# Side chain replacements in a nanobody against (S)-2-hydroxy-acid oxidase

The target is (S)-2-hydroxy-acid oxidase from Sphingopyxis macrogoltabida.

Target sequence: MKGRPPSWNPFAGLYPHTWTEVIEFGSKGRLGMPAAVRRRLTWFESATAQGLLATLEPNGRAKLDAWEDHGNEVVQLVRKAIDAASSGKSDMALAALDRYLHISVEDNGRLVAPSNMVSHLDPTGTGKARVVVRDDELWLWSEIKWEAERKDRLALLHRQ

Starting nanobody binder, numbered sequentially: QVQLQESGGGLVQAGGSLRLSCTASGRTSKINSTGWFRQAPGKDREFVAAIFSFDISLDNAGSVKGRFTISRDNAKNTVYLQMNSLKPEDTAVYYCAAGYVSFTINPDDYDYWGQGTQVTVSS

Structure prediction before any mutation:
Amino acid sequence: MKGRPPSWNPFAGLYPHTWTEVIEFGSKGRLGMPAAVRRRLTWFESATAQGLLATLEPNGRAKLDAWEDHGNEVVQLVRKAIDAASSGKSDMALAALDRYLHISVEDNGRLVAPSNMVSHLDPTGTGKARVVVRDDELWLWSEIKWEAERKDRLALLHRQ
Amino acid sequence: QVQLQESGGGLVQAGGSLRLSCTASGRTSKINSTGWFRQAPGKDREFVAAIFSFDISLDNAGSVKGRFTISRDNAKNTVYLQMNSLKPEDTAVYYCAAGYVSFTINPDDYDYWGQGTQVTVSS
Repeated sequence: MKGRPPSWNPFAGLYPHTWTEVIEFGSKGRLGMPAAVRRRLTWFESATAQGLLATLEPNGRAKLDAWEDHGNEVVQLVRKAIDAASSGKSDMALAALDRYLHISVEDNGRLVAPSNMVSHLDPTGTGKARVVVRDDELWLWSEIKWEAERKDRLALLHRQ
Repeated sequence: QVQLQESGGGLVQAGGSLRLSCTASGRTSKINSTGWFRQAPGKDREFVAAIFSFDISLDNAGSVKGRFTISRDNAKNTVYLQMNSLKPEDTAVYYCAAGYVSFTINPDDYDYWGQGTQVTVSS
């Protein structure tokens, strides 16, 4: 690691308390969550026992939460979607099954990203995703989407 | 790190029933999905049924139409597939699979697989 400490952020005036870095997918969708990211989340280490909820968002993003915080509500939504599919409304039910994912955290802190999460975050196959921590929230972004919005953030900084 | 052993396959006449069992051993505490897939000769592997975290279950309504029921006995680390009203088109090798991802019917998301058990349904 040459040069700058991980906490240095030239955009701090635009995105206070934001931590971000690129991470790489390992084999079979494993994602190593860096120690710097994990330490910035008050909930991450206690959540590893029950796993995480991944919510896939339309813009190449996924929000990661502790399963304990929203898991029961998600279970009810998934159950309702499965019931609706049995009545022949399969496309909307399958979309709900694709949106909400219960994922494990391995003993070494790596996430097991399912195939539809990998496709969502890395549709062009670069092998990379962007981690963003802000306000005690953990997000993963498609690097393409992150870079597109980076141009907008730089334009805002220029006006300051 | 997880081994799966299927049992309960065999020969049965059409209209009959079988119960398949899948017993897991090893480091099973992080397993979120256990399911059954089947493969007939010359065909692709097909999702049959799965039981997910929090006892949510799903079957392939297009092919099994509620004739199969999946259940779990956590004390025995065993998942069962009760197959009723069996038809000759149910003839296949049935594979148990387990994975760390819940709410998926995609075989690529299942990390561990058993050796398979043959089910043959005669006319």

All structures and binding effects here are predicted from computer models, not measured.

## Trial 1

How do alanine in place of the binder's Ile56 and valine in place of its Thr104 change affinity?

Result: Predicted affinity rises, and this variant becomes the working design. Val104 packs against target Pro114, where threonine had no steady contact. Ala56 loses target Val75 and Val78 and only grazes Arg79, so the new nonpolar contact may outweigh that loss.

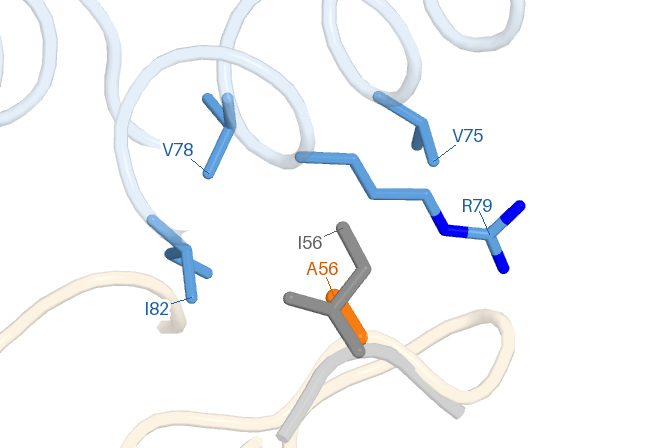
Alanine in place of Ile56 near target Val75, Val78 and Arg79, with the old side chain gray, the new orange and target residues blue. Dashes in these pictures mark polar contacts in a single prediction; the text goes by what most predictions agree on, which may be fewer bonds.

## Trial 2

Does the nanobody bind worse with phenylalanine in place of Leu58 and tyrosine in place of Asp109?

Result: Yes, it is predicted to be far worse, with no reliable bound arrangement. Leu58 normally touches target Ile82, while Asp109 hydrogen-bonds to target Ser115. Either site may lack room for a ring.

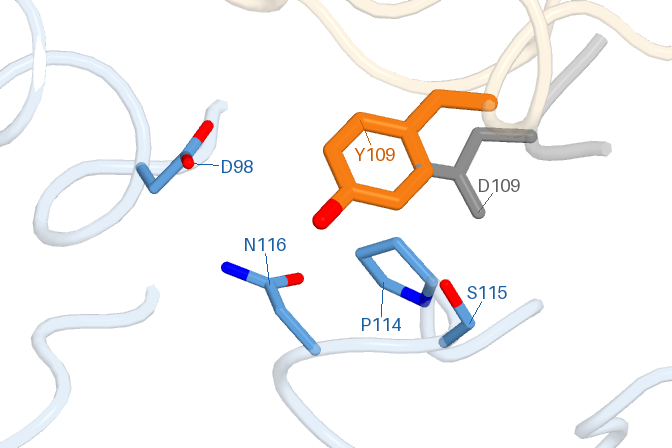
Tyrosine in place of Asp109 near target Pro114 and Ser115.

## Trial 3

Could isoleucine in place of Leu58 and valine in place of Phe103 boost binding?

Result: No, predicted binding falls sharply, and the binder's placement becomes uncertain. The working design's Phe103 rests against target Val78, Tyr100 and Leu101. Valine may be too short to reach them, though altered branching beside target Ile82 could also matter.

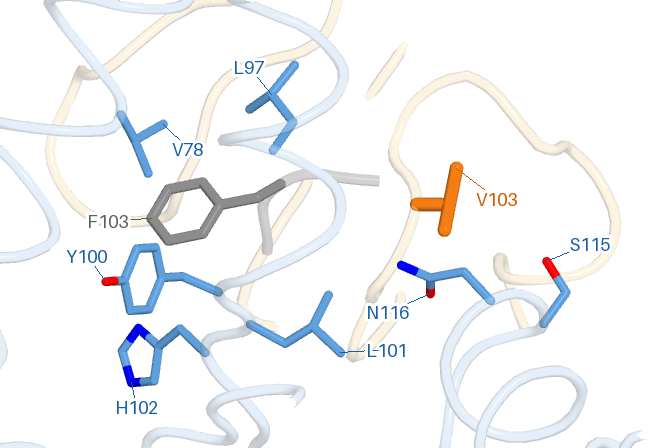
Valine in place of Phe103, overlaid on the earlier pose near target Val78 and Leu101.

## Trial 4

How does methionine in place of Val101 affect the favorability of binding?

Result: Computed favorability drops steeply, and no convincing complex emerges. Val101 nestles among target Leu101, Ile103, Val112 and Pro114. Methionine is also nonpolar, but is perhaps too long for this patch.

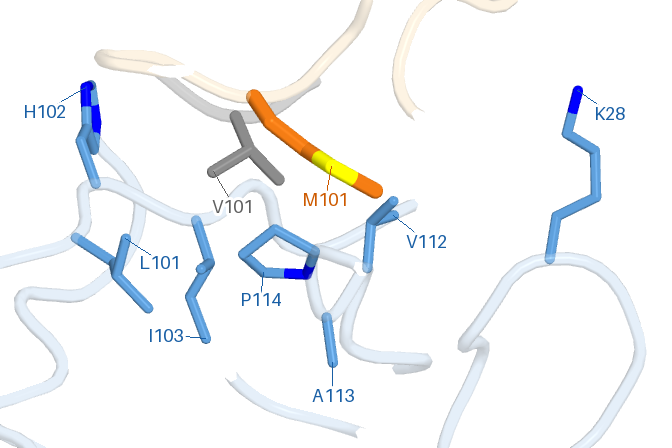
Methionine in place of Val101 near target Leu101, Ile103, Val112 and Pro114.

## Trial 5

Do alanine in place of Phe103 and valine in place of Asp109 weaken or strengthen binding?

Result: They greatly weaken predicted binding, leaving no dependable pose. Alanine removes the ring that meets target Val78 and Leu101, and valine's side chain cannot hydrogen-bond to target Ser115. Either loss could be responsible.

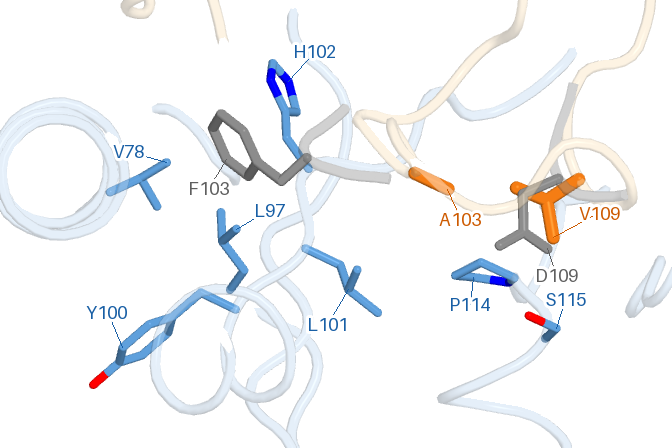
Alanine in place of Phe103 and valine in place of Asp109, overlaid on the earlier pose near target Val78 and Ser115.

## Trial 6

Is leucine in place of Asp109 harmful or helpful to the complex?

Result: It is predicted to be very harmful, and the binder cannot be placed with confidence. Aspartate hydrogen-bonds to both the backbone and side chain of target Ser115. Leucine has a similar shape without the oxygens, suggesting that these bonds matter.

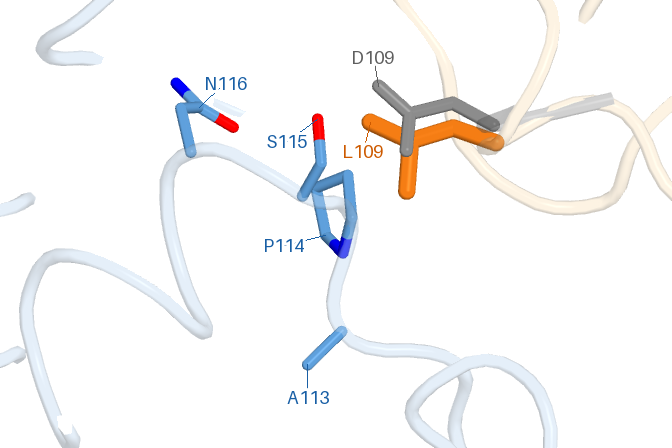
Leucine in place of Asp109, overlaid on the earlier pose near target Pro114 and Ser115.

## Trial 7

How do tyrosine in place of Phe54 and threonine in place of Ser102 change affinity?

Result: They lower predicted affinity. Tyr54 gains a hydrogen bond to target Trp67 but loses Val75, and Thr102 adds a bond to target His102. Binder Asn32 and Ser53 lose their own bonds to His102, so the new contacts may come at the expense of established ones.

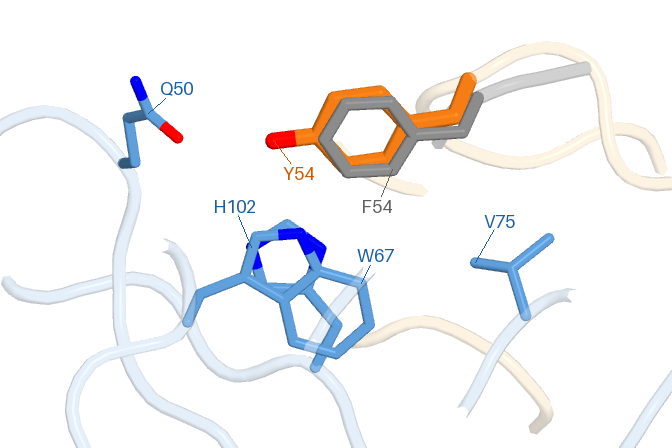
Tyrosine in place of Phe54 near target Trp67, Val75 and His102.

## Trial 8

Does a variant with threonine in place of Phe103 bind worse than the working design?

Result: Yes, modelled binding is far worse, with no trustworthy pose. Small, polar threonine probably cannot cover the surface around target Val78 and Leu101 as phenylalanine does.

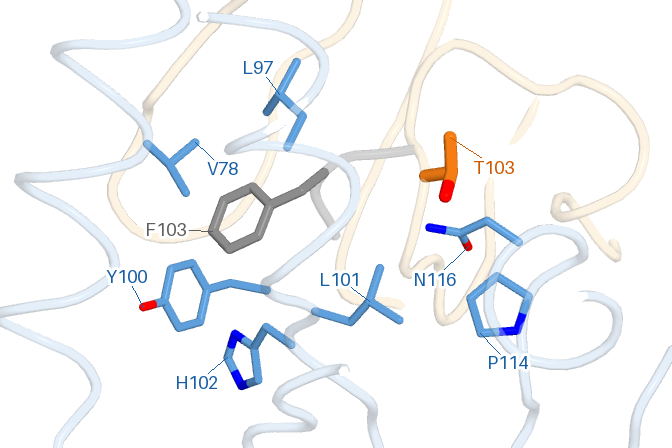
Threonine in place of Phe103, overlaid on the earlier pose near target Val78 and Leu101.

## Trial 9

Could isoleucine in place of Asn32 boost binding?

Result: No, predicted binding stays about level, and Asn32 is retained. Isoleucine lies against target His102 and Ser104 without asparagine's hydrogen bonds to them. Packing may make up for those bonds.

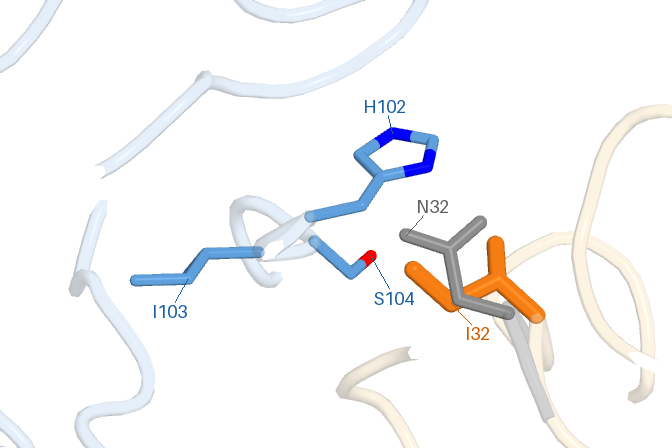
Isoleucine in place of Asn32 near target His102 and Ser104.

## Trial 10

How does isoleucine in place of Ala56 affect the favorability of binding?

Result: Computed favorability rises greatly, and this becomes the working design. Alanine only brushes target Arg79, whereas isoleucine reaches Val75, Val78 and Arg79, probably burying more of that helix's nonpolar surface. Only Val104 now differs from the start, so it earns the credit for the gain in trial 1.

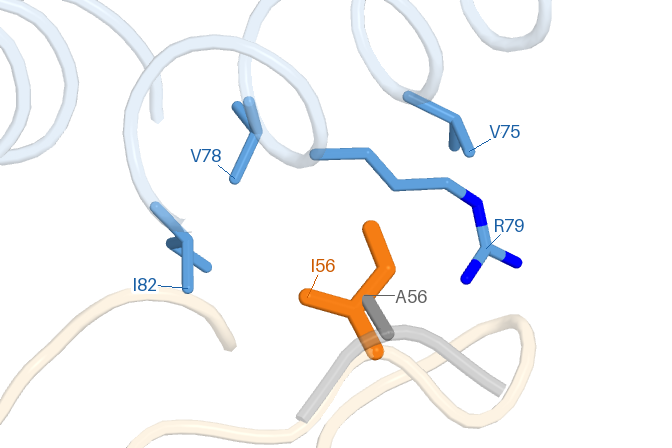
Isoleucine in place of Ala56 near target Val75, Val78 and Arg79.

## Trial 11

Do histidine in place of the binder's Tyr100 and leucine in place of Phe103 weaken or strengthen binding?

Result: They weaken predicted binding severely. His100 keeps backbone bonding to target Ser104 but loses tyrosine's packing against Ser104 and Val112. Leu103 trades target Trp67, Val78 and Leu101 for Leu97. Both packing losses may contribute.

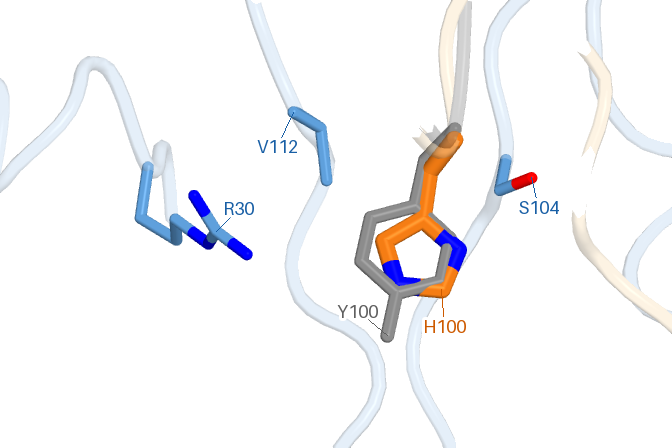
Histidine in place of binder Tyr100 near target Arg30, Ser104 and Val112.

## Trial 12

Are tryptophan in place of Phe52 and glutamate in place of Phe54 harmful or helpful to the complex?

Result: They are predicted to help, and both enter the working design. Trp52 lightly touches target Ile82, where phenylalanine made no lasting contact. Glu54 loses target Trp67 but keeps the Val75 contact and the backbone hydrogen bond to Arg79, without forming a salt bridge. These contacts do not clearly explain the gain.

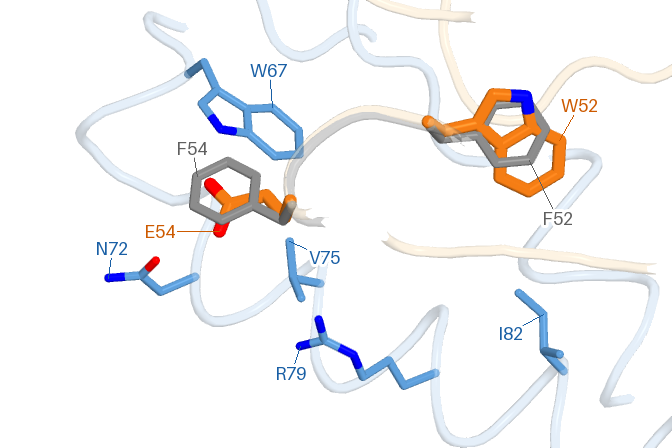
Tryptophan in place of Phe52 and glutamate in place of Phe54 near target Trp67, Val75, Arg79 and Ile82.

## Trial 13

How do aspartate in place of the binder's Tyr100 and arginine in place of Phe103 change affinity?

Result: Predicted affinity falls steeply, and the bound arrangement is unresolved. Charges replace one ring lying against target Ser104 and another among target Trp67, Val78, Leu101 and His102. Burying arginine in that largely nonpolar site is plausibly costly, though aspartate may share the blame.

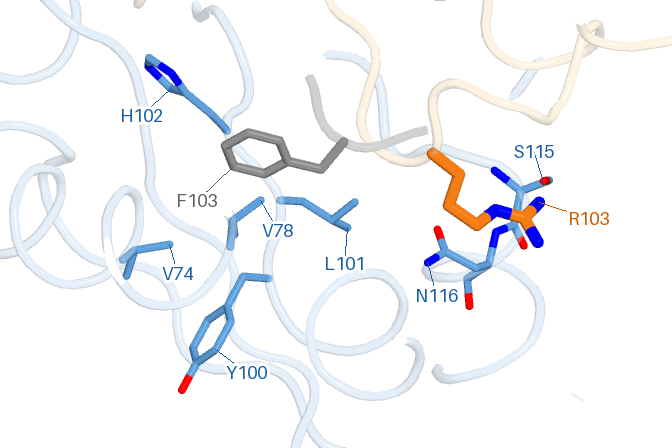
Arginine in place of Phe103, overlaid on the earlier pose near target Val78, Leu101 and His102.

## Trial 14

Does the nanobody bind worse with only leucine in place of Phe103?

Result: Yes, predicted binding is far worse. Leucine keeps target Val78 and gains Leu97, but loses Trp67, Leu101 and His102. Being nonpolar appears insufficient here, and the site seems to need the broad, flat ring.

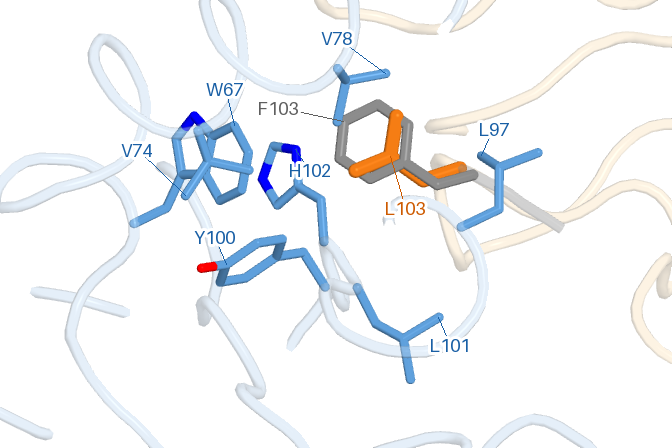
Leucine in place of Phe103 near target Trp67, Val78 and Leu97.

## Trial 15

Could arginine in place of Lys30 boost binding?

Result: No, binding is expected to stay about level, so Lys30 remains. Arginine preserves the hydrogen bonds to target Thr48, Ser104 and Val105, adding contact with Glu106 and a salt bridge to Asp107. The cost of stripping water from the charges may offset that bridge.

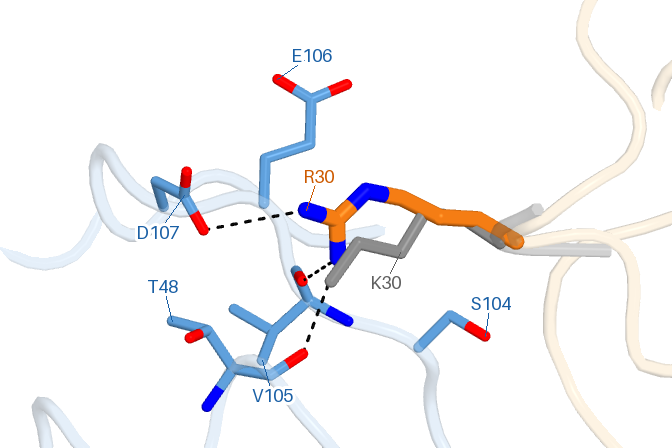
Arginine in place of Lys30 near target Thr48, Val105, Glu106 and Asp107.

## Trial 16

How do proline in place of Asn32 and valine in place of Phe103 affect the favorability of binding?

Result: Computed favorability drops sharply. Pro32 loses the hydrogen bond to target His102, and Val103 holds none of phenylalanine's contacts. Binder Glu54 also parts from target Val75 and Arg79, suggesting a wider disturbance that new salt bridges to target Asp107 cannot repay.

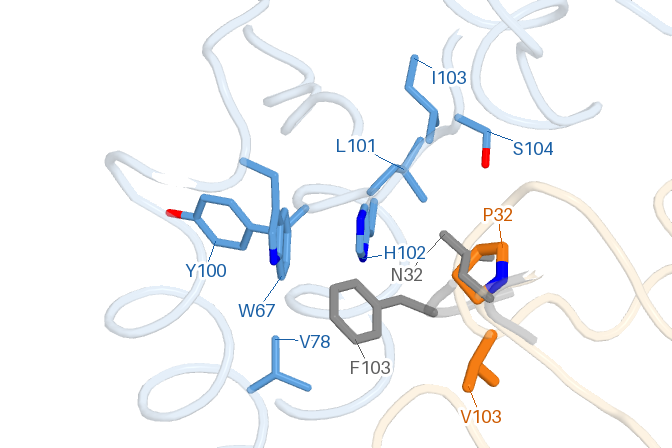
Proline in place of Asn32 and valine in place of Phe103 near target Val78, His102 and Ser104.

## Trial 17

Do phenylalanine in place of Glu54 and lysine in place of the binder's Tyr100 weaken or strengthen binding?

Result: They greatly weaken modelled binding. Phe54 regains target Trp67. Lys100 forms a salt bridge with target Glu106, but loses packing against Ser104 and approaches the target's positive Arg30. Repulsion is a plausible cause, although neither replacement is tested alone.

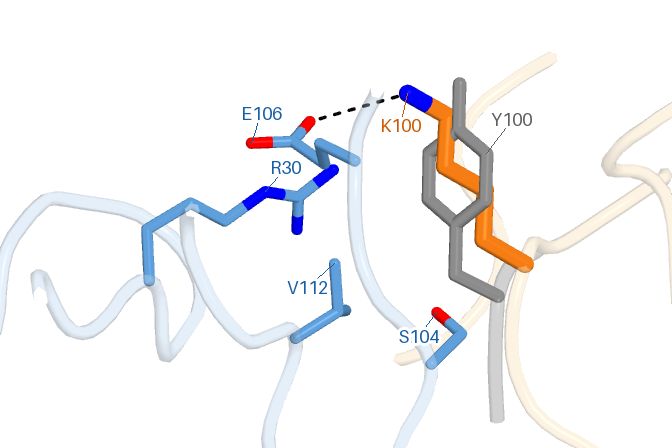
Lysine in place of binder Tyr100 near target Arg30, Ser104 and Glu106.

## Trial 18

Are threonine in place of Phe103 and serine in place of Asp109 harmful or helpful to the complex?

Result: They are predicted to be very harmful, yielding no credible pose. Threonine removes the ring beside target Val78 and Leu101, a loss that is damaging by itself in trial 8. Serine may also be too short to reproduce aspartate's bonds to target Ser115.

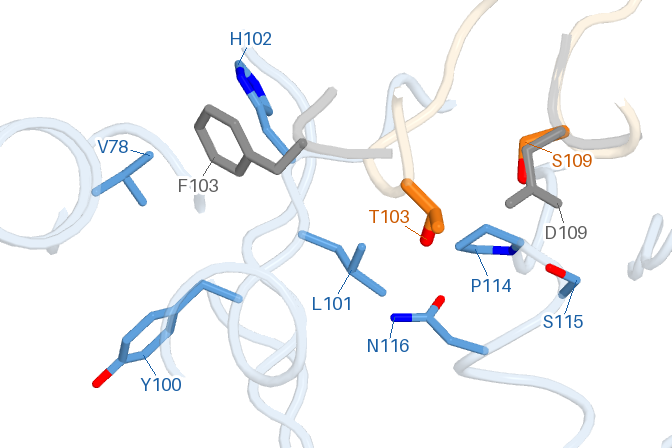
Threonine in place of Phe103 and serine in place of Asp109, overlaid on the earlier pose near target Val78 and Ser115.

## What the target wants from a binder

The best design comes from trial 12. It carries Trp52, Glu54 and Val104, and is predicted to bind far better than the start, with a confidently modelled interface.

Final sequence: QVQLQESGGGLVQAGGSLRLSCTASGRTSKINSTGWFRQAPGKDREFVAAIWSEDISLDNAGSVKGRFTISRDNAKNTVYLQMNSLKPEDTAVYYCAAGYVSFVINPDDYDYWGQGTQVTVSS

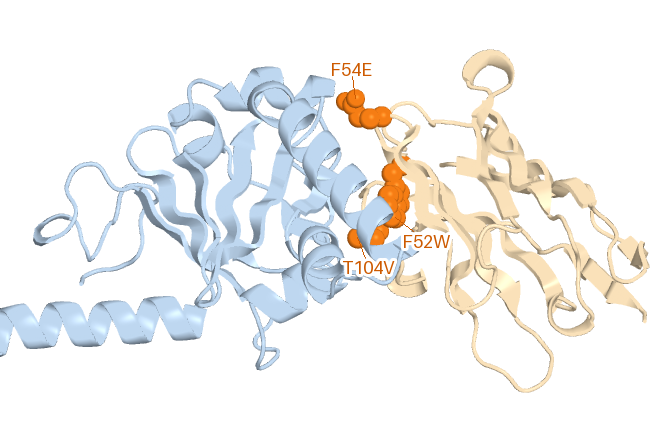
The final complex, with the target pale blue, the binder pale orange and side chains that differ from the start as orange spheres.

In the binder's CDR3 loop, the predictions favor phenylalanine at 103 against target Trp67, Val78, Leu101 and His102, compact valines at 101 and 104 against target Pro114, and aspartate at 109 bonding to target Ser115. Binder Tyr100 and Ser102 pair with the target's backbone, while Asp111 forms a salt bridge with target Arg30.

In CDR2, they favor isoleucine at 56 against the target helix, with Trp52 and Glu54 supported only as a pair. CDR1 appears more tolerant, accepting lysine or arginine at 30 and asparagine or isoleucine at 32.

The predictions argue against smaller side chains at binder position 103, methionine at 101, alanine at 56 and leucine at 109. Replacing Leu58 or Tyr100 also looks risky, though that evidence comes only from paired replacements. Extra hydrogen bonds or salt bridges do not by themselves ensure better predicted binding.